# Tuning a minibinder against a fungal HPt domain

The target is an HPt domain-containing protein from Pezizomycotina.

Target sequence: MDDDEEEREFSKSIVFGFFEQAEQTFEEMKEALDKSDLAALASLGHFLKGSSATLGLTKVKDSCERIQHFGQKKDESGTVDEPDAAVCLKRIRETLKEVKEQYQEVEGVLRKFYA

Starting binder: MSIKEIAREVIKVYKKFLKDPKKYKEPLKNLLEKLAKKLGVAEELPVEEYFNSPKSEYEQYNNVPEYQVKLLKALRAHQ

A model of the two together, with the target as the first chain:
Amino acid sequence: MDDDEEEREFSKSIVFGFFEQAEQTFEEMKEALDKSDLAALASLGHFLKGSSATLGLTKVKDSCERIQHFGQKKDESGTVDEPDAAVCLKRIRETLKEVKEQYQEVEGVLRKFYA
Amino acid sequence: MSIKEIAREVIKVYKKFLKDPKKYKEPLKNLLEKLAKKLGVAEELPVEEYFNSPKSEYEQYNNVPEYQVKLLKALRAHQ
Repeated sequence: MDDDEEEREFSKSIVFGFFEQAEQTFEEMKEALDKSDLAALASLGHFLKGSSATLGLTKVKDSCERIQHFGQKKDESGTVDEPDAAVCLKRIRETLKEVKEQYQEVEGVLRKFYA
Repeated sequence: MSIKEIAREVIKVYKKFLKDPKKYKEPLKNLLEKLAKKLGVAEELPVEEYFNSPKSEYEQYNNVPEYQVKLLKALRAHQ
């Protein structure tokens, strides 16, 4: 269809916009971890959870939700308090490593699809 | 403007919006509304719901691609 190129370019722009925002968000999370800023980490996790959910990236979304919960001083489910900030930060650092791997896998697939 | 032409303009302005949201928020909103009208979904997808003043800058950034994805579905149905 003559319109398939327009649809493809439209969806590509949404996906590549996500890549820019995700890369910046990961850098901001690294900086927030260096400052032990749990509130910033919760906000950044919440943001990337929403953007990844919009694109149906379920593994990335779920990992970002865990980061959000840990930044709120909760356990991974978000229902039980974890008052030890050092534990929360450690769990965010581990989860950030996981979400970066999940993201890189999806990014590779999507860049290949749009190449 | 045709659907194709509006879609191309959305792509261009969205890239600018990501770099300078304050400057390009209103132009992007207007183009997305125009596209929604051409696709016959403006009443179903009122652009104002997605461009309300959010509590945070991050909420604003998420609302825009959410609207774009809904318009993408309409674009696919329109062919």

All structures and binding changes here come from a model's assessment of each variant's interface, not from measurement.

## The contact faces of helices 1 and 4

The first variant is L18I+L72P. Binder L18, in helix 1, rests on target G17 and Q21, while L72, in helix 4, sits against target F10 and S11. Predicted binding with this pair worsens sharply. The model cannot place the binder reliably, plausibly because proline, lacking a backbone NH, disrupts helix 4.

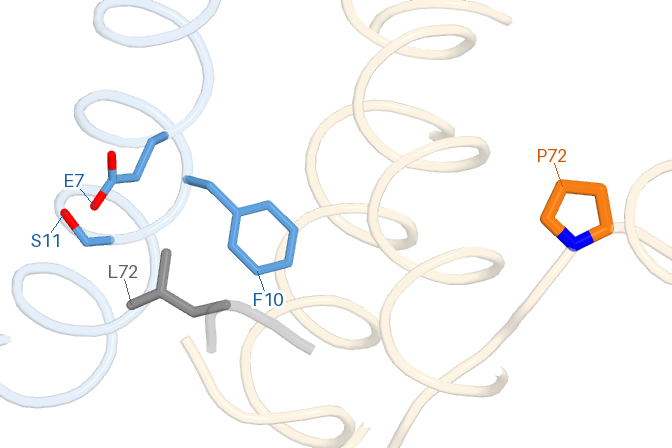
L72P laid onto the baseline pose near target E7, F10 and S11, with the old side chain gray, the new one orange and target residues blue. Dashes in these pictures mark polar contacts in a single prediction; a bond that most other predictions lack is treated as absent in the text.

In Y14N+Y58L, binder Y14 starts against target S13, and Y58, in helix 4, lies on target L44 and F47 while hydrogen bonding to E28. Bottom line: poorer predicted binding. N14 only grazes S13, and L58 meets target S43 and F47 but loses L44 and E28. The shorter side chains probably lack the reach.

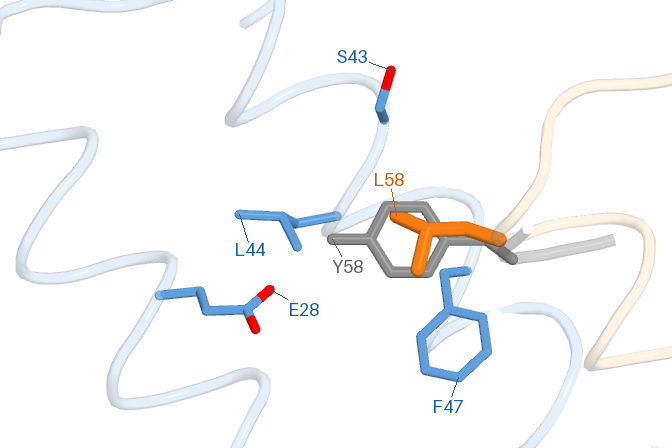
Y58L beside target E28, S43, L44 and F47.

K19L+L72M replaces a helix 1 lysine salt-bridged to target E20 and the leucine on target F10 and S11. Swapped into the baseline, the pair is predicted to impair binding. M72 keeps the leucine's partners, but L19 has no lasting contact and binder Y58 loses its hydrogen bond to target E28. Either change could be responsible.

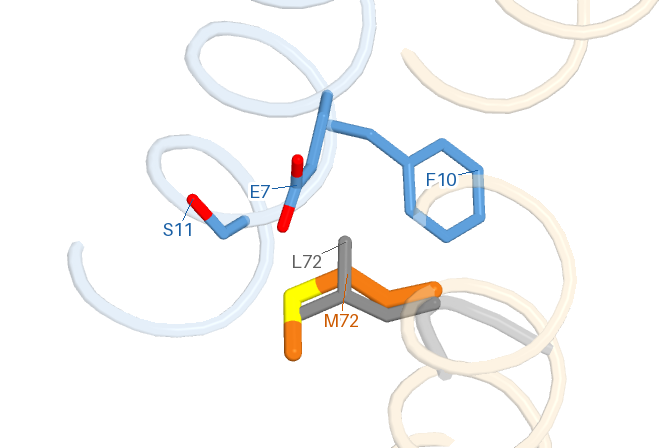
L72M beside target E7, F10 and S11.

K19Y+R76K changes the same lysine along with the helix 4 arginine paired with target E7. Modelled binding holds, and the baseline stays. Y19 leaves the target and K76 touches E7 without a salt bridge, so neither original bridge looks essential.

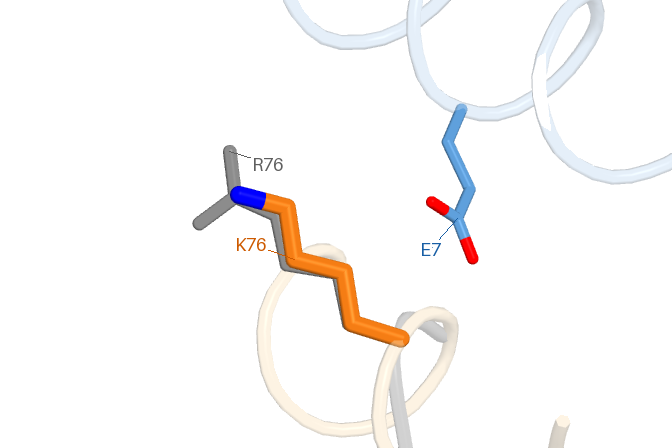
R76K beside target E7.

K19R+L75H again alters the partner of target E20, plus a helix 4 leucine lying against target E7. The verdict is much poorer predicted binding. No dependable pose emerges. Since position 19 has just tolerated tyrosine, the polar ring at 75 is the likelier culprit, though it is not tested alone.

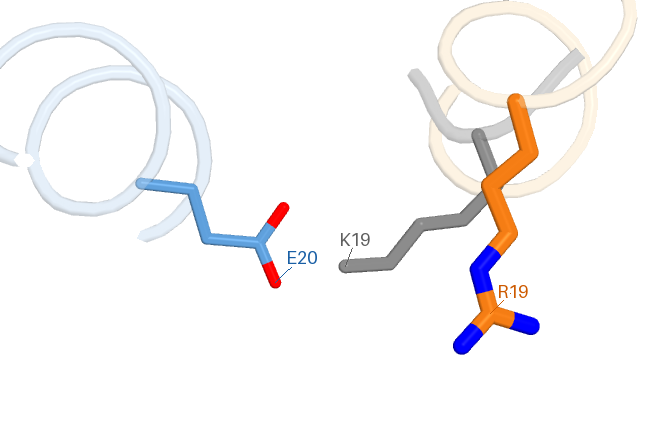
K19R laid onto the baseline pose near target E20.

In K4L+L18M, binder K4 starts among target D2, D3 and E6, salt-bridged to D3, and L18 on target G17 and Q21. Put into the baseline, these changes severely impair computed binding. The placement becomes uncertain; removing a positive charge from such an acidic patch is one plausible cause.

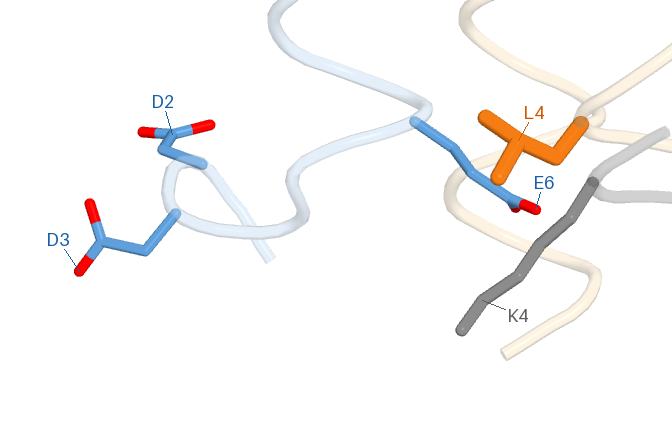
K4L beside target D2, D3 and E6.

Y14F+E66W removes the hydroxyl from the tyrosine on target S13 and enlarges a helix 4 residue that skims target T54. Predicted binding worsens greatly. F14 keeps S13, W66 settles on T54 and binder L75 gains target F10, while binder N62 stops packing against target S51. These contacts do not explain so large a drop.

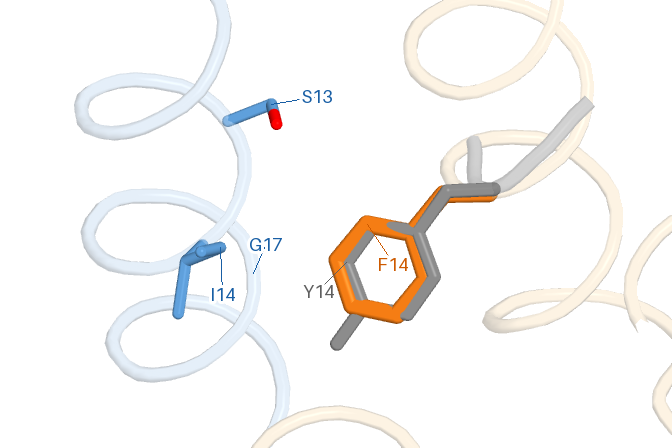
Y14F beside target S13, I14 and G17.

K19H+L75A revisits the lysine bridged to target E20 and the leucine on target E7. Bottom line: improved predicted binding, so both changes enter the baseline. H19 hydrogen bonds to E20, A75 has no stable target contact, and binder R8 packs less against target E6. A greasy leucine may offer little beside a glutamate, but the credit cannot be split between the changes.

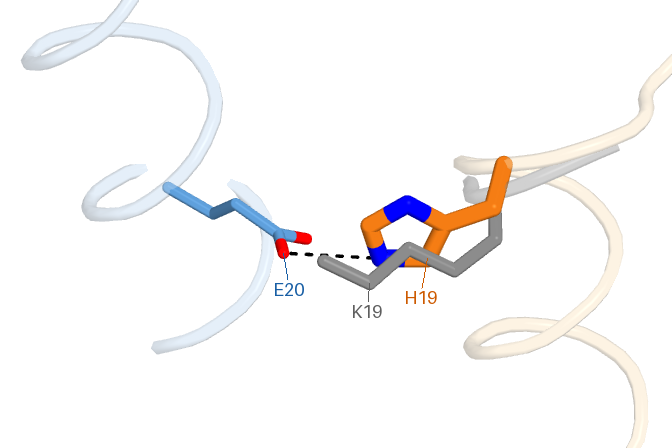
K19H beside target E20.

## Around target F10 and F47

I11S+R76K changes a helix 1 isoleucine nestled against target E9, F10 and S13, and the arginine bridged to target E7. Swapped into the new baseline, the pair badly impairs modelled binding. No reliable complex results. R76K was tolerated earlier, which points toward serine being too small and polar to cover F10.

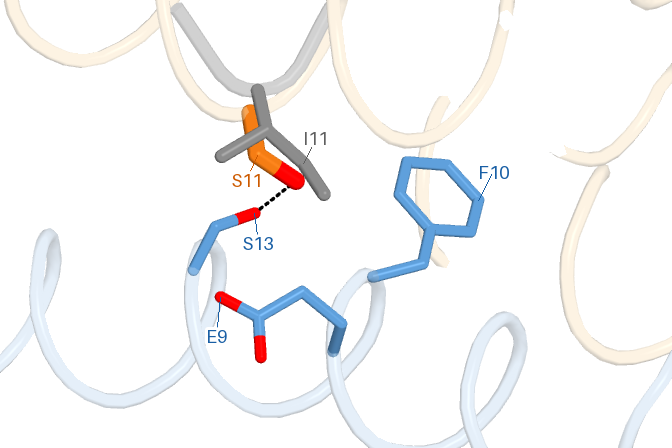
I11S beside target E9, F10 and S13.

In E48D+Q68L, binder E48, in helix 3, has no regular target partner, whereas Q68, in helix 4, lies across target F10 and I14. Binding is expected to worsen steeply. Without a trustworthy pose the cause is unclear: branched leucine might fit poorly, or aspartate might weaken helix 3.

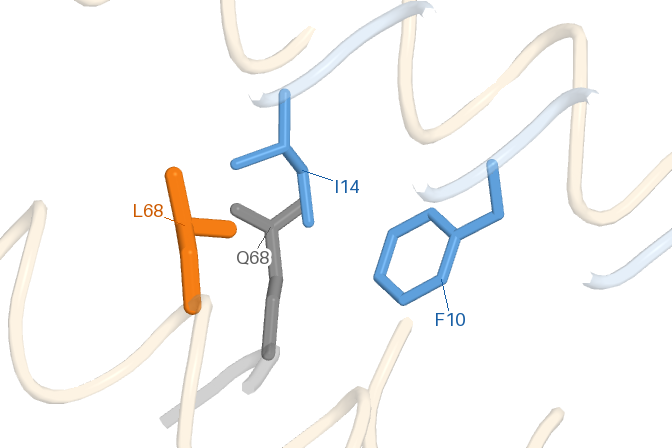
Q68L beside target F10 and I14.

A7L+Q68R enlarges a helix 1 alanine that just reaches target F10 and replaces that same glutamine. The upshot is far poorer predicted binding. The model again settles on no clear pose. A charge beside hydrophobic F10 and I14 could be costly, although L7 could also crowd the site.

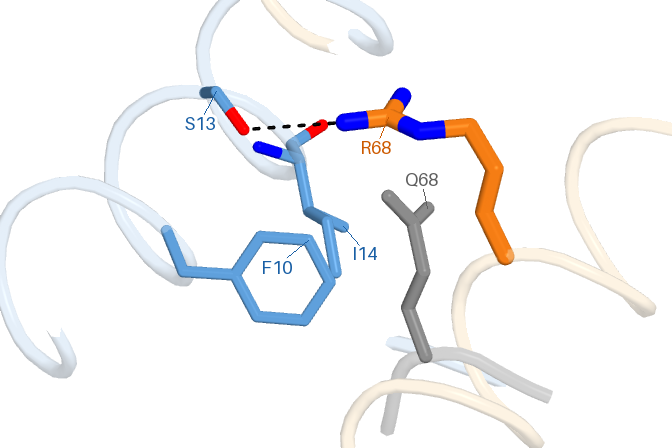
Q68R beside target F10, S13 and I14.

A7I+Y58K changes the alanine near target F10 and the tyrosine on target L44 and F47. Added to the baseline, the pair boosts predicted binding and is carried forward. I7 packs against target E6 and F10, while K58 keeps L44 and F47 and forms a salt bridge with target E28. Binder R76 loses its bridge to target E7, and L18 eases off target Q21. Both changes could help: isoleucine covers more of the aromatic ring, and lysine can lay its hydrocarbon stem on a greasy surface while its tip reaches an acid.

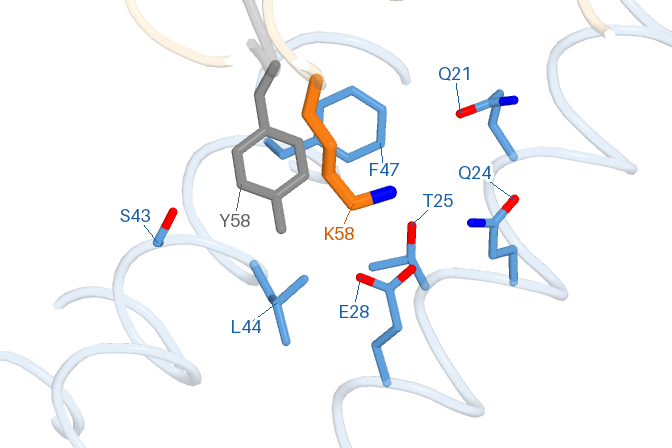
Y58K among target Q21, E28, L44 and F47.

Y14L+L18F alters the tyrosine on target S13 and a leucine now only brushing target G17, E20 and Q21. Computed binding worsens markedly. L14 keeps S13 and F18 presses on G17 and Q21, but binder R8 loses target E6 and binder I11 loses target F10. Helix 1 may be shifting, at a cost that new contacts along helix 4 do not repay.

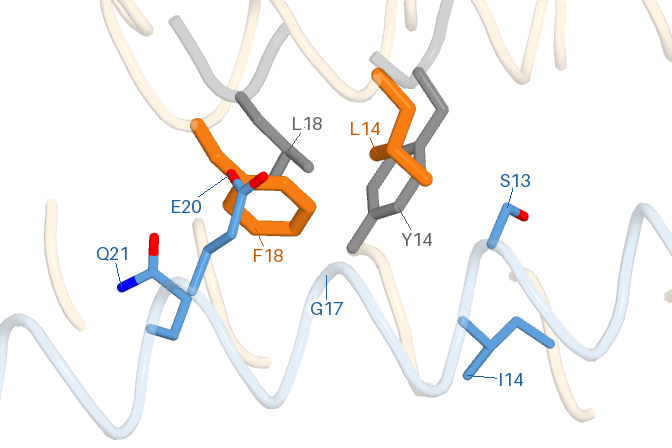
Y14L+L18F beside target S13, I14, G17, E20 and Q21.

L35Q+K58R replaces a helix 2 leucine touching target F10 and the lysine spanning target E28, L44 and F47. Bottom line: much weaker predicted binding. There is no firm pose to inspect. Glutamine probably spoils the hydrophobic surroundings of F10, though arginine's bulkier tip may contribute.

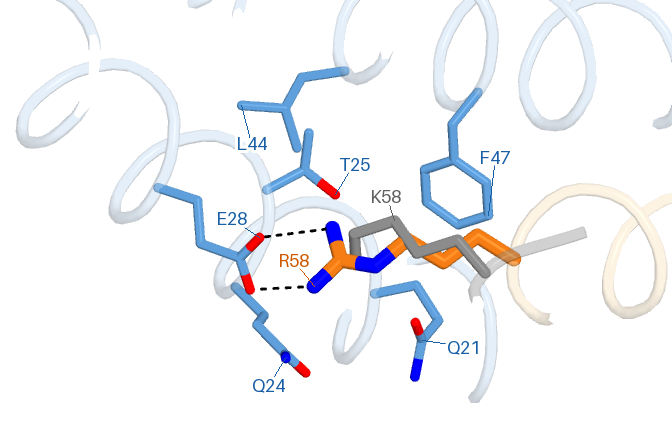
K58R among target Q21, E28, L44 and F47.

In I11R+Y61A, binder I11 starts on target E9, F10 and S13, and Y61, in helix 4, on target Q21 and F47. Swapped in, these changes are predicted to impair binding heavily. R11 retains only S13 and sits near the like charge of target K12, while A61 no longer reaches the target. Binder V10 also loses target F10, and R8 loses target E6. Uncovering both phenylalanines is a likely cause.

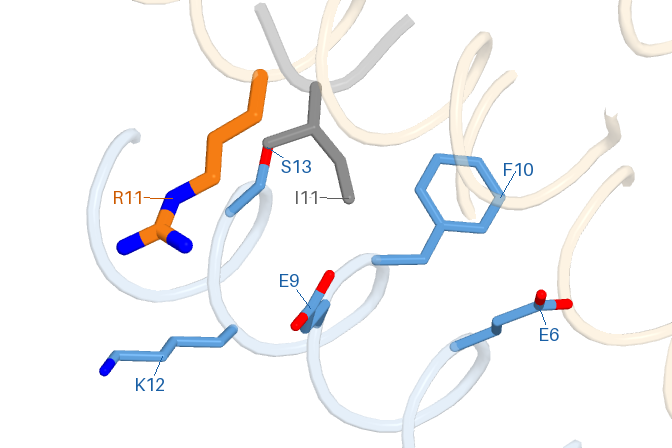
I11R among target E9, F10, K12 and S13.

L35E+N62D changes the leucine on target F10 and a helix 4 asparagine that contacts target F47 and S51, hydrogen bonding to the F47 backbone. Modelled binding falls sharply. No convincing complex forms. Both changes put negative charge where it may be partly buried, and aspartate lacks asparagine's side-chain hydrogen bond donor.

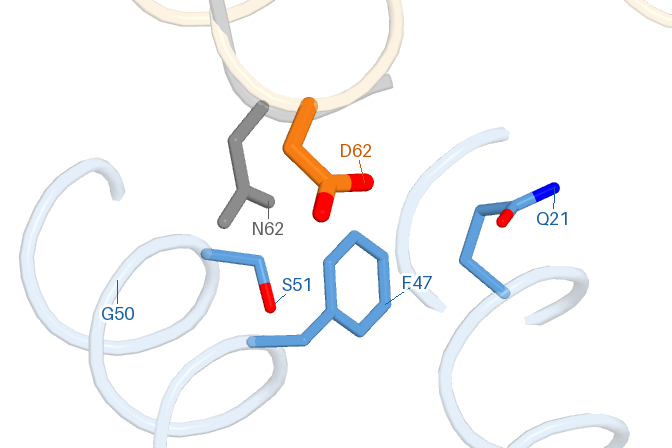
N62D laid onto the baseline pose near target Q21, F47, G50 and S51.

## Along target E9 to Q21 and S51 to L55

L18I+Y61H alters the leucine loosely facing target G17, E20 and Q21, and the tyrosine on target Q21 and F47. The net result is essentially unaffected predicted binding, and the baseline stays. I18 rests on G17, H61 keeps the tyrosine's partners and adds a hydrogen bond to Q21, and binder Y14 slips off target S13. A smaller ring apparently suffices at 61, and tolerance of L18I here strengthens the case against proline in the first variant.

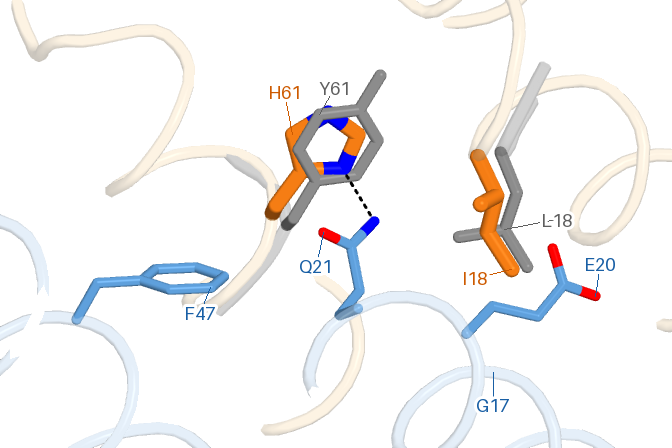
L18I+Y61H beside target G17, E20, Q21 and F47.

I11R+E66H replaces the isoleucine on target E9, F10 and S13 and the glutamate skimming target T54. Introduced into the baseline, the pair strongly impairs computed binding. H66 still only skims T54. R11 now forms a salt bridge with E9 but again leaves F10, and binder R8 again loses target E6. A new ion pair seems a poor trade for that packing.

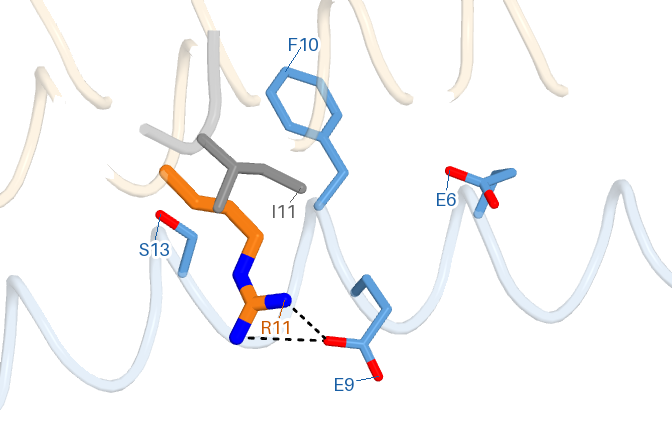
I11R among target E6, E9, F10 and S13.

P65L+Q68M changes a helix 4 proline lightly touching target I14 and T54, and the glutamine on target F10 and I14. Predicted binding with this pair improves, and both changes are kept. L65 lies against target S51, T54 and L55, and M68 retains F10 and I14, though binder Q79 loses a hydrogen bond to target E7. Leucine probably fills unused space, while methionine offers glutamine's unbranched reach without its polarity. Either or both may account for the gain.

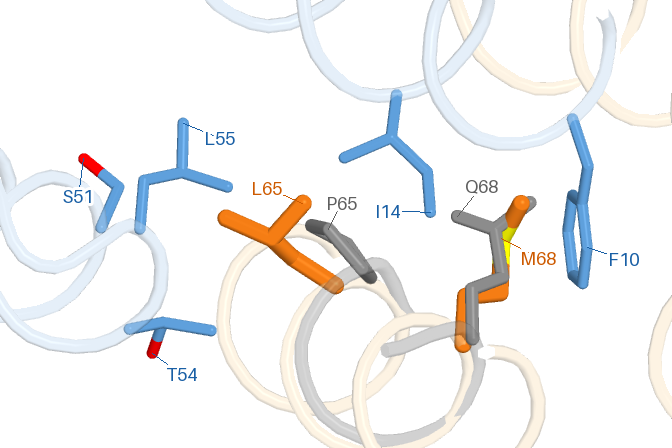
P65L+Q68M beside target F10, I14, S51, T54 and L55.

## The interface as a whole

The best design carries A7I+K19H+Y58K+P65L+Q68M+L75A and is predicted to bind far better than the starting binder, with a confidently modelled interface.

Final binder: MSIKEIIREVIKVYKKFLHDPKKYKEPLKNLLEKLAKKLGVAEELPVEEYFNSPKSEKEQYNNVLEYMVKLLKAARAHQ

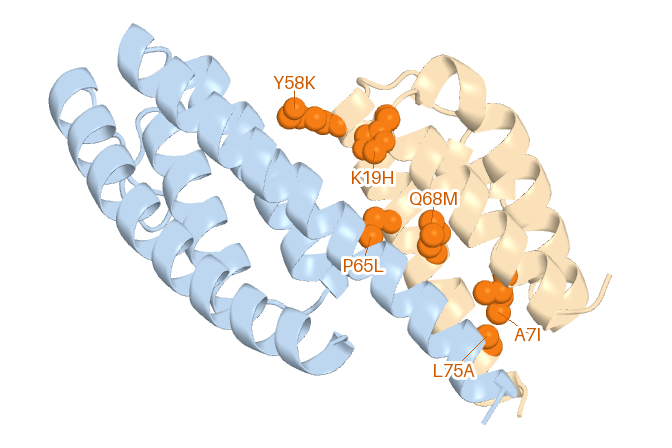
The final complex, with the target pale blue, the binder pale orange and side chains that differ from the start as orange spheres.

The predictions favor a hydrophobic enclosure for target F10 and neighboring I14, built from binder I7, V10, I11, L35, M68, V69 and L72, with L65 extending it toward target T54 and L55. Shape seems to matter too, since the variants with leucine at 7 or 68 fare badly. Around target F47, they favor a lysine at binder 58 that reaches target E28, a ring at 61 and asparagine at 62.

At the acidic edges, the favored design keeps binder K4 and R8 facing target D3 and E6, with histidine at 19 and a small residue at 75. The salt bridges from 19 and 76 look dispensable.

Because every change comes paired, single-position lessons remain inferences. With that caveat, the predictions argue against polar or charged residues at binder 11 and 35, charge at 62 or 68, proline at 72, and replacing K4 or Y14.